The target is a putative acyltransferase from a virus, or possibly one domain of it.

Target sequence: MIIKVPEKDLHIIWNEVEPLIKKALDDCYTSDDILKGLIKNNFQLFISWNNKVESAVVTEVAQYPQKKVCRYFLAGGSNMNNWLEPIQQEIEKFAKLNQCQSIEVAGRKGWARKLKGYEQKIYLFSKEI

Starting nanobody (VHH), numbered sequentially along the chain: QVQLVESGGGLVQAGGSLRLSCAASGLTFSDYLMGWFRQAPGKEREFVAAIFSSGIALYADSVKGRFTISRDNSKNTQYLQMNSLKPEDTAVYYCAAATKLSLSDSEGWDYWGQGTQVTVSS

Predicted starting complex, target first:
């Protein structure tokens, strides 16, 4: 079962969600930063439920001047084959309801390669200064 | 002094319906996950349904499509509408409340009612 978690229910579910997304964090975010963003509605939280929380996916709606997109920001979990397709369907439904024209992946390792119909568009390069 | 008080149990024929209620006191109801468990004689207590403060509901596979959980936060009350009842639904039904969703069965739930008997005859 896939659930989009409202901010008012976050305190109930967070102890089950945090370990799943913590492994996907980079040095730009802590789990507390993600929680704060969820409370402020800057992010959305989708979970898969099968007698436990099996996965958590954090999304962000980004408004560019000419395009509105929904992006997969973070994803974590186990048993990906059980939840990947159903959770994509719910995120796509949410994105359509929010007038998003496309869905993009924020460069997450591994699991993003299993998303059908996605094209690689850009590379991100960085240099320490 | 949290209290959870179930009502609405009884005897019903197979294919029939019952509605259980659970009135809560001594807690801030809107902060809690509310739920129902059941225990048949000689069996372990099993999860039936849960409902978040938002109204999002979770169901055990054995009751999905037949049972509907709901809550009224203004009345501090949750409900379990049980339709298309079967003899295997016969059990004591327990109201429960939790501040956190737990992977443990009953161990993760903070408060429990006394239970109400549901008996489904063929």
């Amino acid at each position: 079962m896939i659930i989009k978690v409202p901010e008012k229910d976050l305190h109930i579910i967070w102890n089950e969600v945090e370990p799943l997304i913590k492994k996907a964090l980079d040095d730009c975010y802590t789990s507390d930063d993600i929680l704060k963003g969820l409370i402020k509605n800057n992010f959305q939280l989708f979970i898969s439920w099968n007698n436990k929380v099996e996965s958590a996916v954090v999304t962000e709606v980004a408004q560019y001047p000419q395009k509105k997109v929904c992006r997969y920001f973070l994803a974590g979990g186990s048993n990906m084959n059980n939840w990947l397709e159903p959770i994509q369907q719910e995120i796509e439904k949410f994105a359509k309801l929010n007038q998003c024209q496309s869905i993009e992946v924020a460069g997450r390792k591994g699991w993003a390669r299993k998303l059908k119909g996605y094209e690689q568009k850009i590379y991100l390069f960085s240099k320490e200064i | 002094q949290v209290q959870l008080v179930e009502s609405g149990g009884g005897l019903v024929q197979a294919g029939g319906s019952l509605r259980l209620s659970c009135a809560a006191s001594g807690l801030t109801f809107s902060d809690y996950l509310m739920g129902w468990f059941r225990q048949a004689p000689g069996k372990e207590r099993e999860f039936v349904a849960a409902i978040f403060s938002s109204g999002i509901a979770l169901y055990a596979d054995s009751v999905k499509g037949r049972f509907t959980i709901s809550r009224d936060n203004s009345k501090n009350t949750q409900y379990l509408q049980m339709n298309s009842l079967k003899p295997e639904d016969t059990a004591v039904y327990y109201c429960a409340a939790a501040t956190k969703l737990s992977l443990s069965d009953s161990e993760g739930w903070d408060y429990w009612g006394q239970g109400t008997q549901v008996t489904v005859s063929s």

Every structure and effect on binding here is a prediction model's presumably reasonable guess, and none has been measured.

## Mutant 1: L33V/L101I

L33V/L101I replaces two of the nanobody's leucines. Leu33, in CDR1, rests against the target's Ile12. Leu101, in CDR3, makes a backbone-to-backbone hydrogen bond with Ile12 and packs against the target's Ile13 and Trp49.

The mutant ranks lower than the starting design, which remains the running best. It cannot be placed on the target with confidence. Valine and isoleucine both branch close to the backbone and may fit less well than leucine, though either mutation could be responsible.

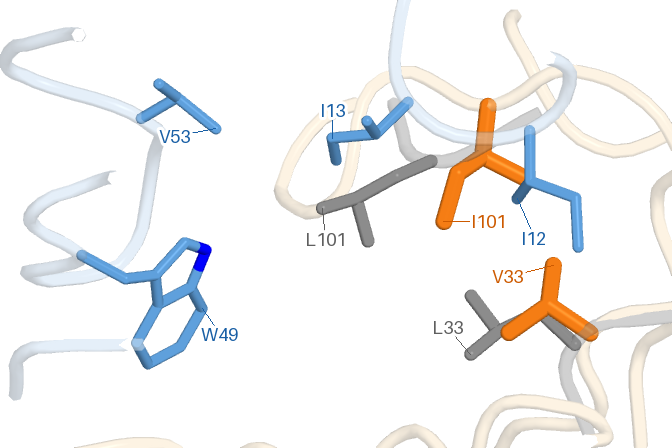
L33V/L101I with the target's Ile12, Ile13, Trp49 and Val53, showing old side chains in gray, new ones in orange and target residues in blue. The close-ups each come from a single predicted structure, whose polar contacts are dashed; the description keeps to bonds found in a majority of the models.

## Mutant 2: L33I

L33I changes only the CDR1 leucine that meets the target's Ile12.

It ranks lower and is dropped, again without a reliable pose. Isoleucine matches leucine in size and is similarly hydrophobic, so side-chain shape probably matters here.

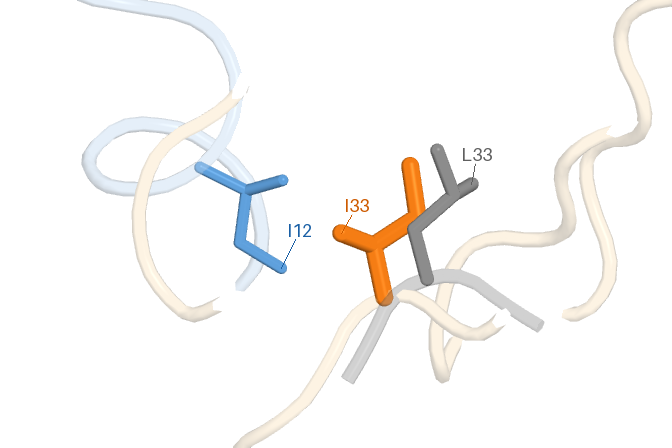
L33I beside the target's Ile12.

## Mutant 3: L103A

L103A trims a CDR3 leucine that only grazes the target's Glu16.

This design ranks higher and becomes the running best. Ala103 lightly touches the target's Glu16, Asn51 and Lys52. The binder's Ser104 gains a backbone-to-backbone hydrogen bond with Asn51, and its Phe52 now reaches the target's Ile13. Removing a bulky side chain that did little may let CDR3 settle against the loop carrying Asn51.

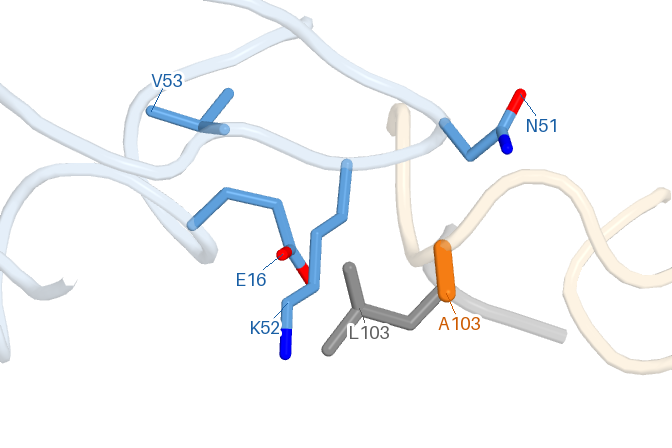
L103A with the target's Glu16, Asn51, Lys52 and Val53.

## Mutant 4: Y32N/S53N

Y32N/S53N puts asparagine into CDR1 and CDR2. Tyr32 brushes the target's Ile12, while Ser53 just reaches its Lys8 and Asp9.

The pair ranks lower than the running best and is not kept. Asn32 still brushes Ile12, but Asn53 has no lasting contact. The binder's Phe47 gains packing on the target's Asn51, as does Leu58 on Met1 and Ile3. However, the binder's Leu101 loses its packing on Ile13, and Ser104 its backbone bond to Asn51. These CDR3 losses may outweigh the gains.

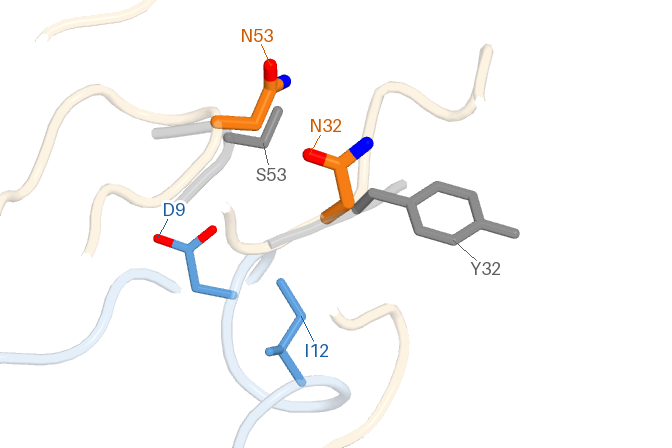
Y32N/S53N with the target's Asp9 and Ile12.

## Mutant 5: F52L/Y59L

F52L/Y59L replaces two aromatic residues in CDR2. Phe52 lies against the target's Asp9, Ile12 and Ile13, and Tyr59 skims its Trp49.

The result ranks higher, and both mutations carry forward. Leu52 packs only against Asp9, and Leu59 still skims Trp49. The binder's Ser53 now hydrogen-bonds to Asp9 through both backbone and side chain, and to the backbone of the target's Lys8. A smaller residue at 52 plausibly lets CDR2 approach this helical patch, but neither mutation is tested alone.

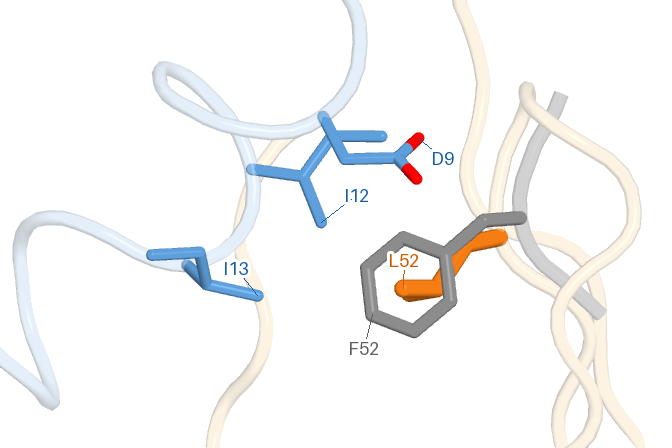
F52L with the target's Asp9, Ile12 and Ile13.

## Mutant 6: L52R/S54N

L52R/S54N changes two binder residues facing the target's Asp9. Leu52 packs against it, while Ser54 hydrogen-bonds to it through backbone and side chain and nestles against the target's Pro6 and Lys8.

This mutant ranks far lower and is discarded. With no trustworthy pose, the reason is a guess. Arginine could complement Asp9 in charge, but both replacements are larger than the originals and may crowd a close fit.

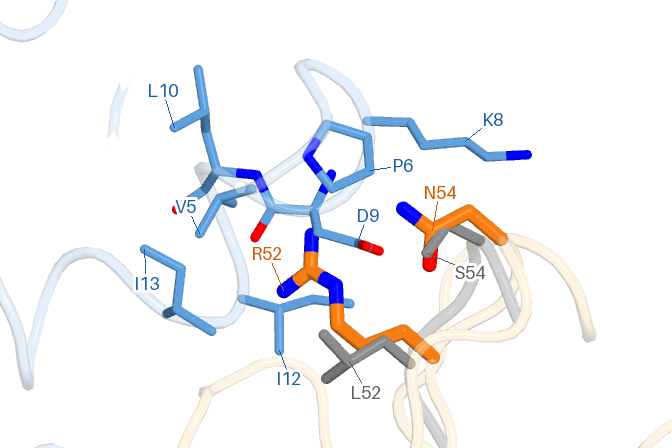
L52R/S54N laid onto the earlier design's pose, with target residues including Pro6, Lys8, Asp9 and Ile12.

## Mutant 7: L52P/L59F

L52P/L59F alters the binder's Leu52, which rests on the target's Asp9, and Leu59, which just reaches its Trp49.

The combination ranks far lower, so both leucines stay. No convincing pose emerges. Proline is the likelier culprit, since it restricts the backbone and removes an amide hydrogen, whereas position 59 accommodates an aromatic ring in earlier designs.

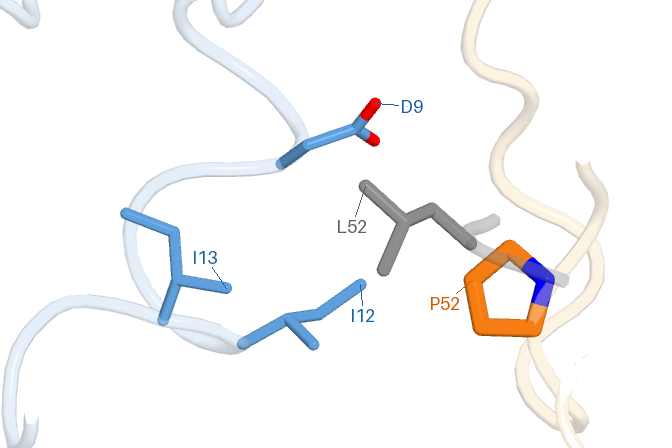
L52P with the target's Asp9, Ile12 and Ile13.

## Mutant 8: S53P

S53P replaces the CDR2 serine that hydrogen-bonds to the target's Asp9 and to the backbone of its Lys8.

It ranks higher and takes over as the running best. Pro53 gives up those bonds and packs against the target's Ile12, as the binder's Leu52 now does too. In CDR3, Ser104 adds a hydrogen bond to the backbone of the target's Asn51, while Ala103 loses packing it had acquired on Lys52. Covering the hydrophobic Ile12, perhaps with a stiffer CDR2, seems to be worth more than the serine's polar contacts.

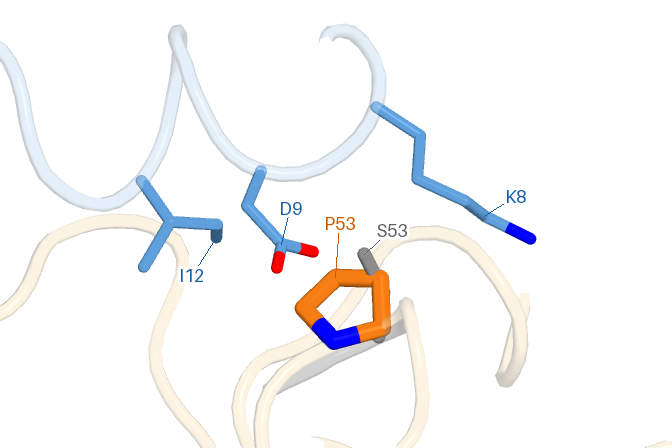
S53P with the target's Lys8, Asp9 and Ile12.

## Mutant 9: I56L

I56L moves the branch point of a CDR2 side chain that sits against the target's Ile3 and Pro6.

The leucine version ranks lower, and Ile56 stays. Leu56 meets the same residues, so the contacts do not explain the drop.

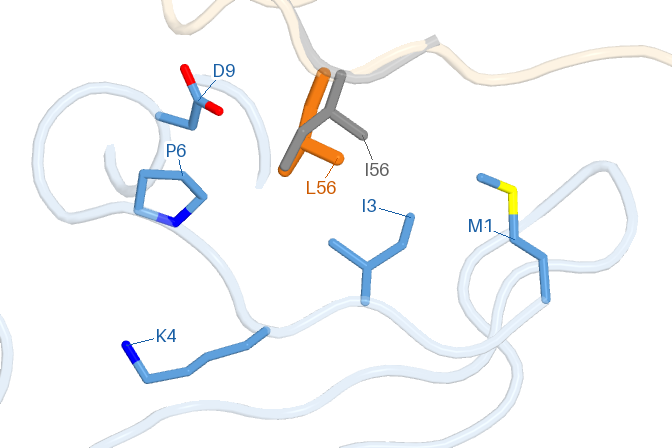
I56L with the target's Met1, Ile3, Lys4, Pro6 and Asp9.

## Mutant 10: A98G

A98G removes the methyl group of a CDR3 alanine in marginal contact with the target's Ile12.

The ranking is essentially unchanged, and the running best keeps Ala98. Gly98 is just as peripheral. The binder's Asp61 gains hydrogen bonds and packing with the target's Asn51, while Ser104 loses its added bond to that residue's backbone. These shifts may cancel out.

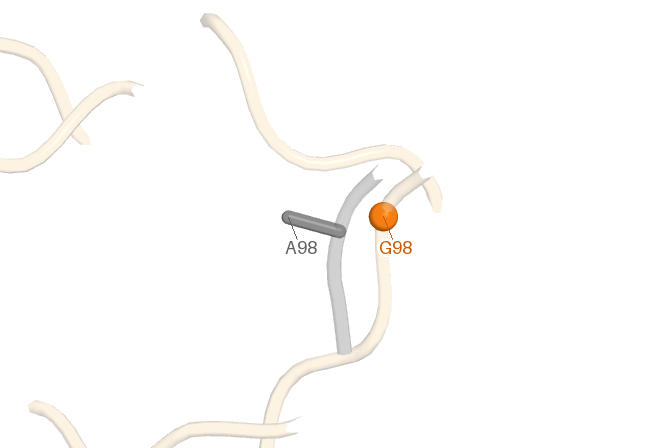
A98G, with no target residue close enough to draw.

## Mutant 11: A57I/A98F

A57I/A98F enlarges two binder alanines. Ala57, in CDR2, grazes the target's Met1, and Ala98 grazes its Ile12.

Together they rank far lower, and neither is kept. The larger side chains make the same faint contacts, and the binder's Ser104 loses a hydrogen bond to the backbone of the target's Asn51. A98G loses that bond without falling, so it is unlikely to be the whole explanation. The extra bulk may strain the nanobody's own packing.

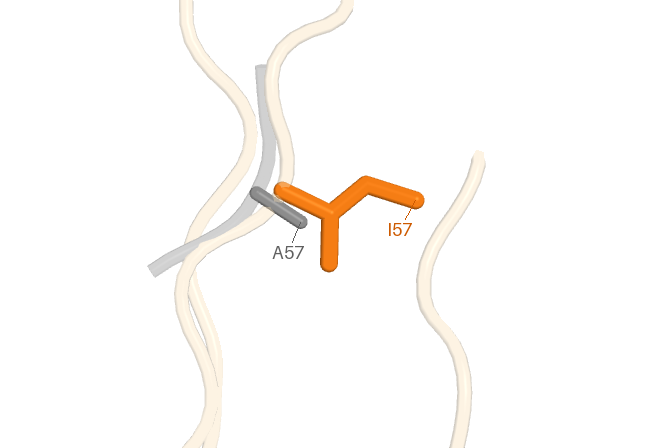
A57I, with no target residue near enough to show.

## Mutant 12: S102R

S102R puts a positive charge in place of a CDR3 serine that lightly touches the target's Glu16.

It ranks about level with the running best and is not adopted. Despite the opposite charges, Arg102 makes only glancing contact with Glu16, and the binder's Leu101 loses a backbone hydrogen bond to the target's Asn15. A nearby acid is apparently not enough to produce a useful salt bridge.

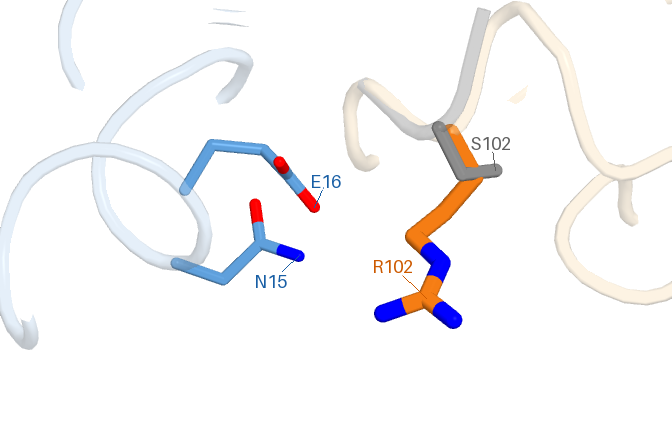
S102R with the target's Asn15 and Glu16.

## Mutant 13: S54R

S54R replaces the CDR2 serine that hydrogen-bonds to the target's Asp9 and lies against its Pro6 and Lys8.

The mutant ranks far lower, and Ser54 is retained. There is no dependable pose to inspect. Arginine is probably too large for this spot and may also be repelled by Lys8. A need for a small residue would also fit the earlier result with L52R/S54N.

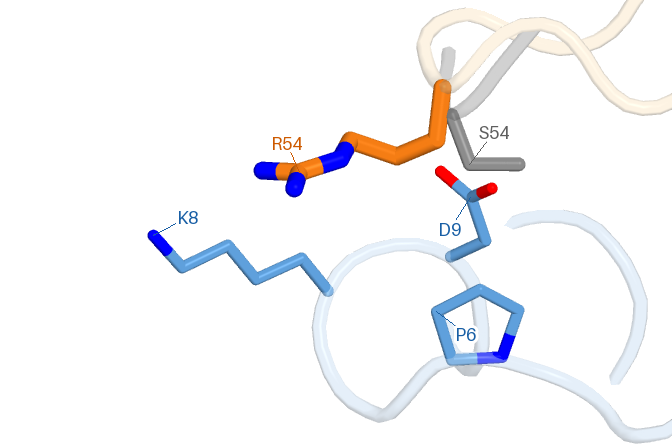
S54R with the target's Pro6, Lys8 and Asp9.

## Mutant 14: L58V

L58V shortens the CDR2 leucine that leans on Trp49, in a strand of the target.

This design ranks far lower and is set aside. Val58 still packs against Trp49, so the contacts leave the size of the drop unexplained. Leucine's longer reach may cover the indole ring better.

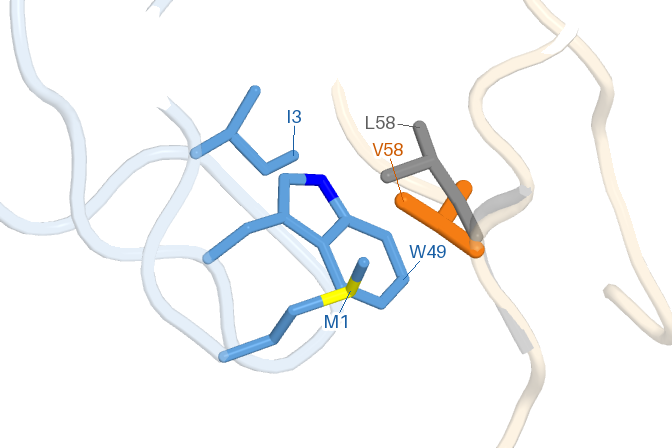
L58V with the target's Met1, Ile3 and Trp49.

## Mutant 15: P53E/L101H

P53E/L101H makes two binder positions polar. Pro53 rests on the target's Ile12. Leu101 packs against the target's Ile12 and Ile13, and its backbone hydrogen-bonds to Ile12 and Asn15.

Ranking far lower, the pair leaves the running best in place. Its position on the target is uncertain. Both new side chains probably suit the isoleucine patch poorly, and Glu53 would bring a negative charge near the target's Asp9. Their effects cannot be separated.

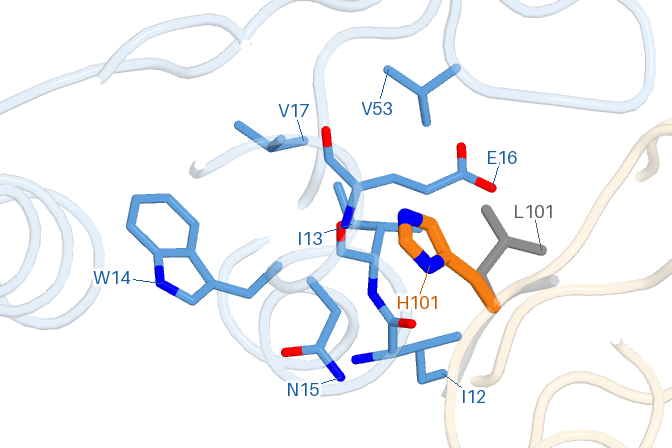
L101H with target residues including Ile12, Ile13, Asn15 and Val53.

## Mutant 16: D31Y/D105R

D31Y/D105R replaces two binder aspartates. Asp31, in CDR1, hydrogen-bonds through its backbone to the target's His11, while Asp105, in CDR3, has no persistent target contact.

The mutant ranks higher and becomes the running best. Tyr31 keeps the backbone bond and adds packing against His11, and the binder's Ala103 regains its packing on the target's Lys52. Arg105 makes no lasting contact. An aromatic ring beside histidine is a plausible gain, but Arg105 could also help through loop shape or overall charge.

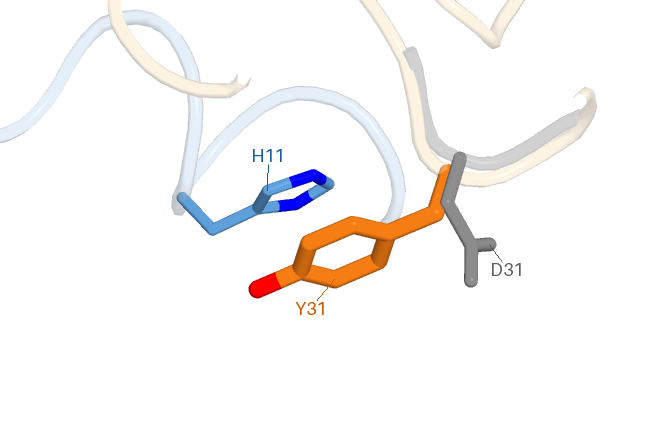
D31Y beside the target's His11.

## The best design

The best design overall carries D31Y/F52L/S53P/Y59L/L103A/D105R. It ranks far higher than the start, and its interface is predicted with confidence.

Final sequence: QVQLVESGGGLVQAGGSLRLSCAASGLTFSYYLMGWFRQAPGKEREFVAAILPSGIALLADSVKGRFTISRDNSKNTQYLQMNSLKPEDTAVYYCAAATKLSASRSEGWDYWGQGTQVTVSS

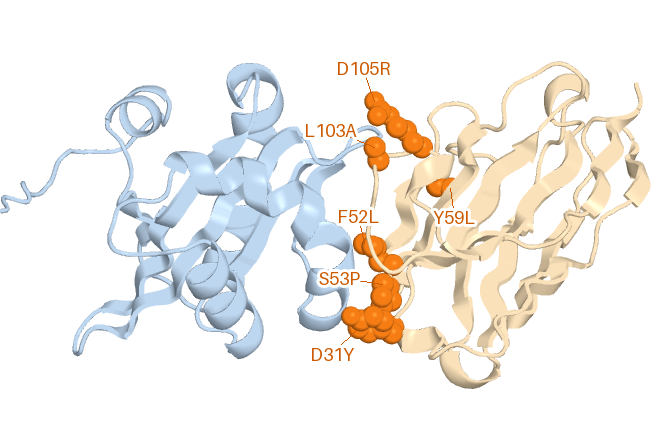
The whole final complex, with the target in pale blue, the binder in pale orange and side chains that differ from the start as orange spheres.

## What this target wants

The predictions favor closely fitted hydrophobic side chains around the target's helical Ile12 and Ile13. The binder's Leu33, Leu52, Pro53 and Leu101 all converge on Ile12, with Leu101 also covering Ile13 and bonding through its backbone. Beside this patch, the binder's Ile56 meets the target's Ile3 and Pro6, while Leu58 and the framework's Phe47 meet its Trp49.

At the edges, the favored residues are mostly small. The binder's Ser54 hydrogen-bonds to the target's Asp9, and alanine at 103 appears to leave room for Ser104 to pair with the backbone of the target's Asn51. Tyrosine at 31, favored together with Arg105, adds an aromatic contact with the target's His11.

The predictions argue against arginine at binder position 54, and against even conservative swaps of Leu33, Ile56 or Leu58. Less certainly, because the evidence comes from paired mutations, they also disfavor arginine or proline at 52, asparagine or glutamate at 53, replacing Leu101, and added bulk at 57 and 98.